# Designing an antibody Fv against a HIRAN domain-containing protein

The target was a HIRAN domain-containing protein from Hyphomicrobiales.

Target sequence: MRPGRGWVVPVVGESRYQDVLQMLYRKNGGSGHDIKVSAALVPENDNAADPNAVRVEIESRGVGYLPREMALEYRAALGESSGQCSAKIVGGFELDGGSSAHFGVKLNLAWPPRMK

Starting Fv, numbered sequentially along each chain: VH: EVQLVESGGGLVQPKGSLKLSCATSGFTFSDYWMHWVRQAPGKDLEWVARINTFSNNYATYYAASVKDRITISRDDSQSMLYLEMNSLRSEDTAMYYCVRTGDDDYDVSLYFWGQGTTLTVSS VL: EIQMTQTTSSLSASLGDRVTISCRASQDIRGYLNWYQQQPDGAVKLLIYYTSKLESGVPSRFSGSGSGTDYSLTITNLEQEDIATYFCQQDARLPLTFGGGTKLEIK

All structures were predicted, and every effect on binding was judged from the modelled interface rather than measured.

## CDR-H3 and the neighbouring loops

Round 1 combined heavy-chain Y106->L with light-chain D91->N, L94->V and L96->V, and ranked far worse than the starting design, which remained the parent. Y106, in CDR-H3, had nestled among target V12, A49, A53, Y65 and R68 and hydrogen-bonded to the backbone of target L66. In CDR-L3, D91 had formed a salt bridge with target R16, while L94 rested on target A48 and L96 grazed it. The variant could not be placed reliably on the target. Losing a ring, a hydroxyl and a charge could each have mattered.

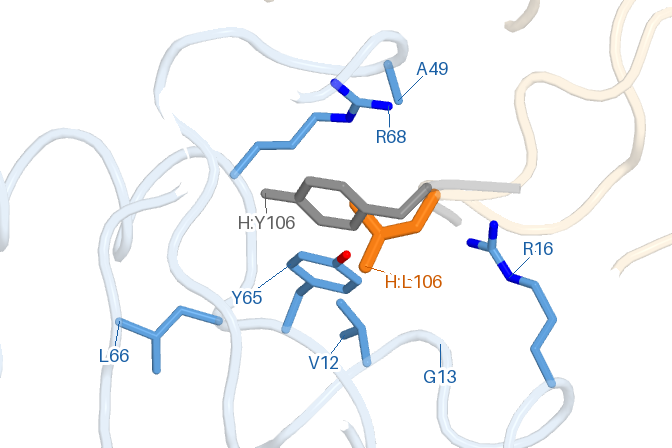
Heavy-chain Y106->L, with the old side chain in gray, the new one in orange, and target residues including V12, A49, Y65 and R68 in blue. Here and below, any dashes link polar atoms that lie close in one sampled model; a bond that most other predictions lack is treated as absent in the text.

Round 2 paired heavy-chain N56->E with light-chain G31->N and ranked better, becoming the parent. N56, in CDR-H2, had only brushed target R68, whereas the longer, negatively charged glutamate formed a salt bridge with it. Light-chain position 31 made no lasting target contact before or after. The new charge pair is the likelier explanation, although neither mutation was tested alone.

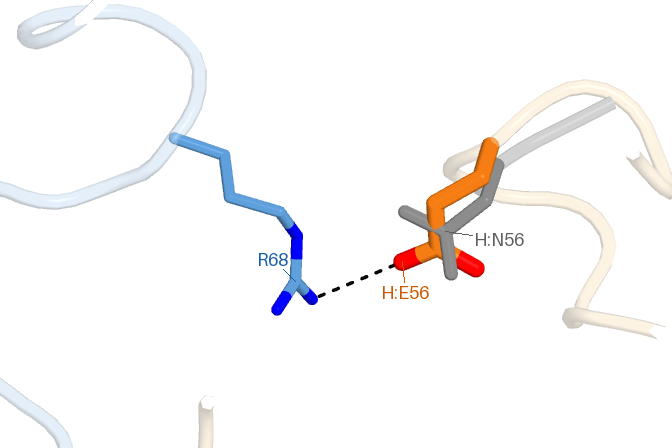
Heavy-chain N56->E beside target R68.

In round 3, heavy-chain S109->A ranked better and was carried forward. This CDR-H3 serine had been in marginal contact with target R16, and the alanine had no consistent target partner. Light-chain Y32 also stopped leaning against R16. These contacts do not explain the gain.

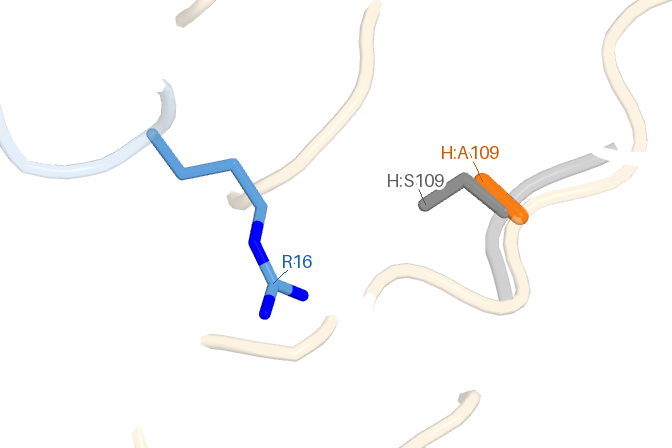
Heavy-chain S109->A with target R16.

## The light-chain tyrosines and CDR-L3

Round 4 introduced light-chain Y32->F, Y50->F, D91->I and L94->K, which together ranked far worse. In the parent, Y32 hydrogen-bonded to target Y17 and Y65, and Y50 lay against target R16 and Y17. L94 sat on target A48, which D91 now only skimmed. No dependable binding geometry emerged for the variant. Phenylalanine lacks the hydroxyl for the bonds Y32 made, and lysine would bring a charge up to a nonpolar alanine, so either may have contributed.

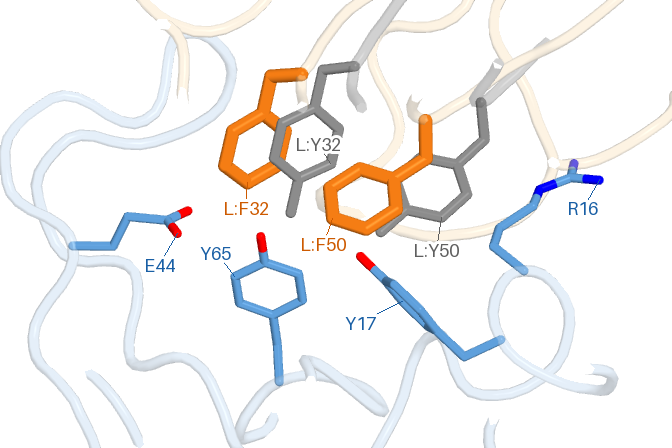
Light-chain Y32->F and Y50->F with target R16, Y17, E44 and Y65.

## The middle of CDR-H3

Heavy-chain D105->G, alone in round 5, ranked far worse than the parent. The aspartate had touched target V12 and formed a salt bridge with target R68. The variant's placement was uncertain, but glycine has no side chain for either job, and its flexibility may also have unsettled the loop beside heavy-chain Y106.

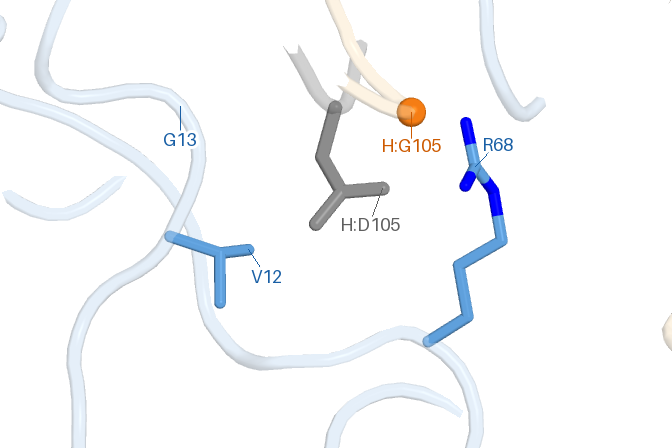
Heavy-chain D105->G with target V12, G13 and R68.

Round 6 made only heavy-chain Y106->I and also ranked far worse, yielding no trustworthy complex. The tyrosine had fitted among target V12, A49, A53, Y65 and R68, bonding to the target L66 backbone and, through its own backbone, to target R16. Isoleucine is shorter, branched and without a hydroxyl. Hydrophobicity alone therefore seemed insufficient at a site suited to a flat ring with a polar tip.

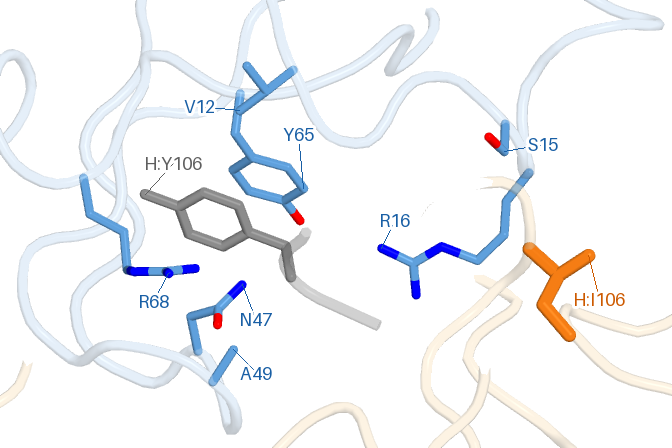
Heavy-chain Y106->I laid onto the parent's pose, with target residues including V12, A49, Y65 and R68.

Round 7 brought together heavy-chain D104->A and D105->S with light-chain K53->R and L96->S, and the result ranked far worse. D104 had contacted target G13 and hydrogen-bonded to both the side chain and backbone of target S15. D105 had paired with target R68 and K53 with target D19, while L96 just reached target A48. New contacts could not be assigned. Given round 5, losing D105 is a reasonable suspect, though its share was not isolated.

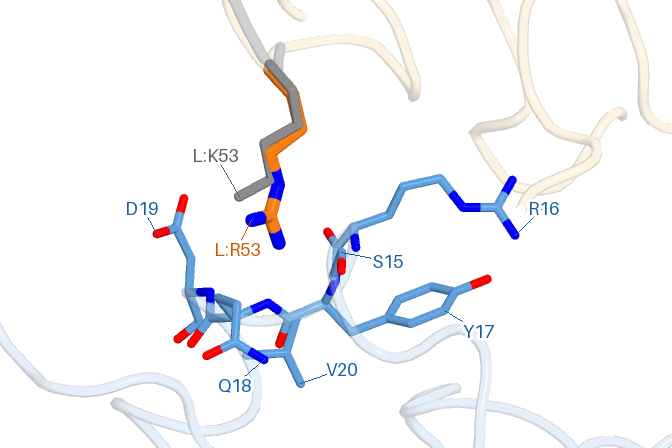
Light-chain K53->R laid onto the parent's pose, with target S15 through V20.

## CDR-L3 at target A48

With light-chain L94->Y as its sole mutation, round 8 ranked far worse. Leucine had made a nonpolar contact with target A48, and the tyrosine variant found no well-defined position on the target. The backbone of A48 was also held by heavy-chain R50 and light-chain A92, so a bulky ring may have crowded a closely fitted spot.

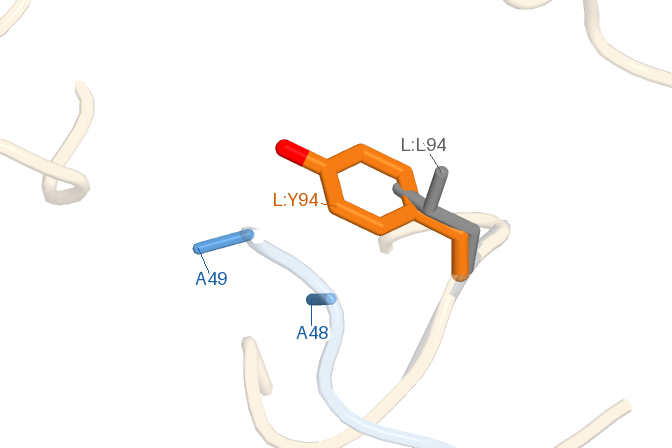
Light-chain L94->Y laid onto the parent's pose, with target A48 and A49.

## Aromatic and charged contacts across both chains

Round 9 carried heavy-chain E56->D and Y106->F plus light-chain R30->L and L94->M. It ranked far worse, and its contacts were too uncertain to read. Aspartate has less reach than the glutamate that had paired with target R68, and phenylalanine lacks the hydroxyl that probably linked Y106 to target L66. R30 had been near the similarly charged target R55, and L94 against target A48. With so much changed, the value of the hydroxyl remained unresolved.

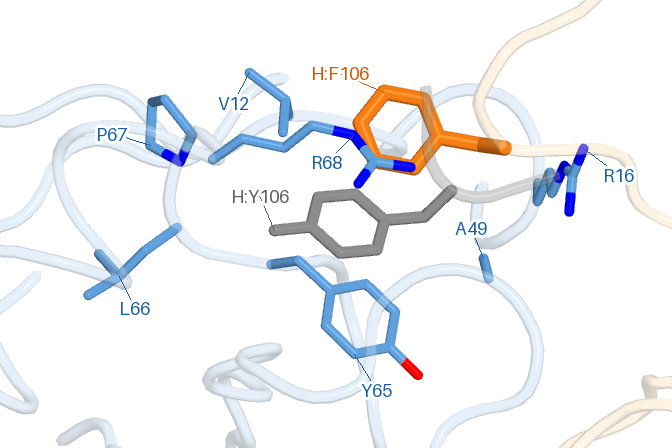
Heavy-chain Y106->F with target residues including V12, Y65, L66 and R68.

In round 10, heavy-chain E56->N, Y106->H and D107->E with light-chain D91->E ranked far worse. E56 and D107 had formed salt bridges with target R68 and R16 respectively, and D91 had lightly touched target A48. The model settled on no clear arrangement for the variant. Possible causes include the lost charge at position 56, a smaller and more polar ring facing target V12 and Y65, and the extra length of the new glutamates.

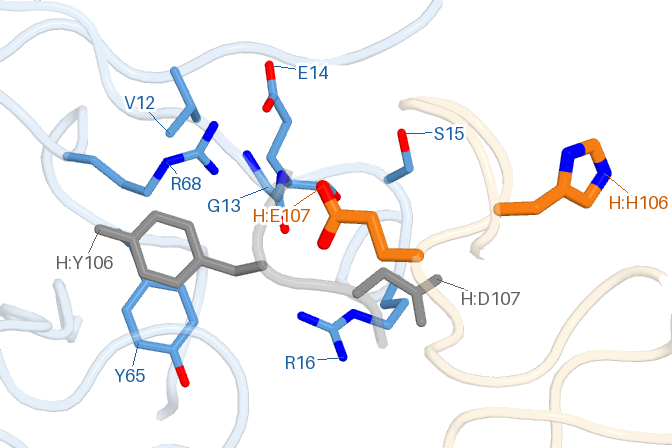
Heavy-chain Y106->H and D107->E laid onto the parent's pose, with target residues including V12, R16, Y65 and R68.

Heavy-chain E56->Q and D104->Y joined light-chain R30->Y and R93->N in round 11, which likewise ranked far worse. The mutations removed the charges that had paired E56 with target R68 and R93 with target D46. They also put large rings where D104 had bonded to target S15 and where R30 had approached target R55. No reliable complex was obtained, and any relief of repulsion, at R55 or between D104 and target E14, apparently did not compensate.

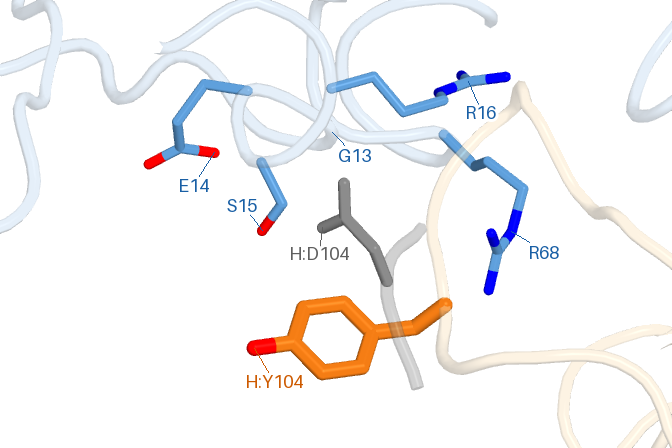
Heavy-chain D104->Y laid onto the parent's pose, with target G13 through R16 and R68.

Round 12 tried heavy-chain R50->G, D104->W and D107->G with light-chain K53->N, and ranked far worse. R50 had hydrogen-bonded to the backbone of target A48 and A49, and D104 to target S15. D107 and K53 had made salt bridges with target R16 and D19 respectively. Removing so many polar partners at once plausibly explains why the variant could not be positioned with confidence.

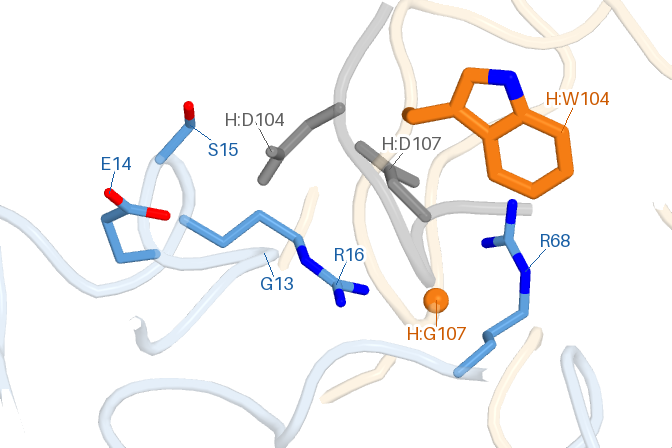
Heavy-chain D104->W and D107->G laid onto the parent's pose, with target G13 through R16 and R68.

## CDR-L1 and the heavy-chain loops

Round 13, comprising heavy-chain R50->P and V108->L with light-chain Y32->F and L94->I, ranked far worse and left the round 3 design as the parent. R50, V108 and L94 had gathered around target A48 and A49, while Y32 bonded to target Y17 and Y65. The variant's binding mode was unclear. Neither proline nor phenylalanine could supply the earlier hydrogen bonds, and proline may also have distorted CDR-H2.

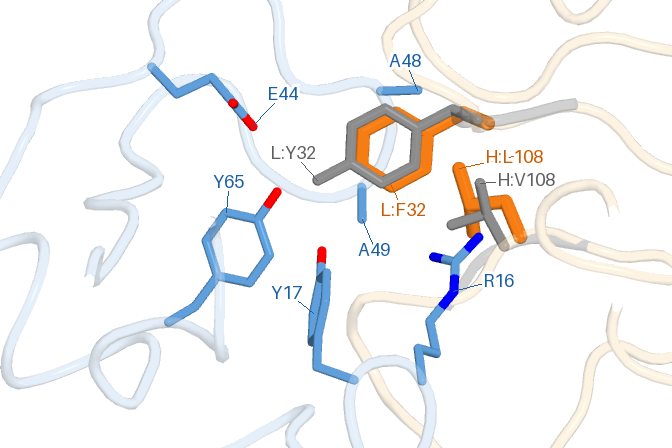
Light-chain Y32->F and heavy-chain V108->L with target residues including Y17, A48, A49 and Y65.

Round 14 combined heavy-chain F54->K, G102->S and D103->G with light-chain Y32->K. It ranked better and was kept. Lysine at light-chain 32 gave up the hydrogen bond to target Y17, retained one to target Y65 and added a salt bridge with target E44. The mutated heavy-chain positions had no persistent target contacts before or after.

Elsewhere, light-chain R30 settled against target R55 and light-chain D91 regained its salt bridge with target R16. Heavy-chain E56 lost its salt bridge with target R68, and heavy-chain D104 lost its hold on target G13 and the S15 backbone. The lysine's charge pairing is an appealing explanation, but changes in heavy-chain loop shape could also have contributed.

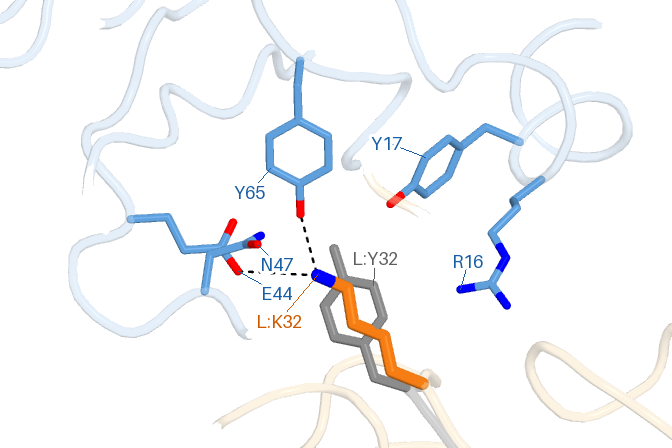
Light-chain Y32->K with target R16, Y17, E44, N47 and Y65.

## The whole interface

The round 14 design was the best overall, ranking far better than the start with a confidently predicted interface. It carried heavy-chain F54->K, N56->E, G102->S, D103->G and S109->A, and light-chain G31->N and Y32->K.

Final sequence: VH: EVQLVESGGGLVQPKGSLKLSCATSGFTFSDYWMHWVRQAPGKDLEWVARINTKSENYATYYAASVKDRITISRDDSQSMLYLEMNSLRSEDTAMYYCVRTSGDDYDVALYFWGQGTTLTVSS VL: EIQMTQTTSSLSASLGDRVTISCRASQDIRNKLNWYQQQPDGAVKLLIYYTSKLESGVPSRFSGSGSGTDYSLTITNLEQEDIATYFCQQDARLPLTFGGGTKLEIK

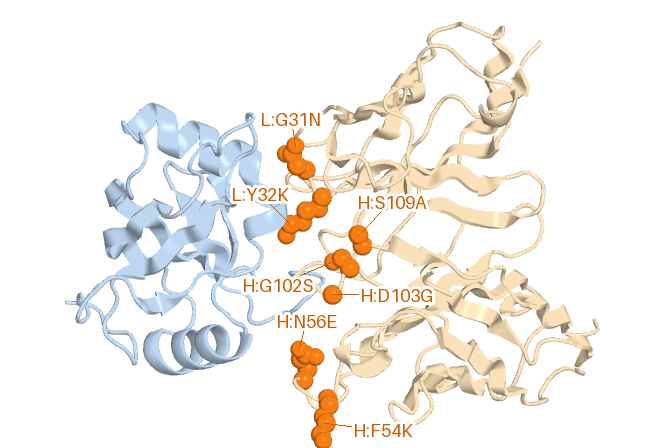
The final complex, with the target in pale blue, the binder in pale orange and side chains that differ from the start as orange spheres.

The predictions favored a tyrosine at heavy-chain 106, set among target V12, A49, A53, Y65 and R68, with aspartate at heavy-chain 105 and leucine at light-chain 94 against target A48. These preferences had the most direct support, since isoleucine, glycine and tyrosine respectively each ranked far worse alone. Alanine was also preferred to serine at heavy-chain 109, for no evident contact reason.

Around that core, the models favored complementary charges: acids at heavy-chain 107 and light-chain 91 for target R16, and bases at light-chain 32, 53 and 93 for target E44, D19 and D46 respectively. Heavy-chain R50 supplied hydrogen bonds to the target A48 and A49 backbone, and heavy-chain E56 stayed against target R68, although their salt bridge did not persist. These assignments rested on contacts and grouped mutations, so they are less certain. The predictions argued against removing the central ring, adding bulk beside target A48, or stripping several polar contacts at once.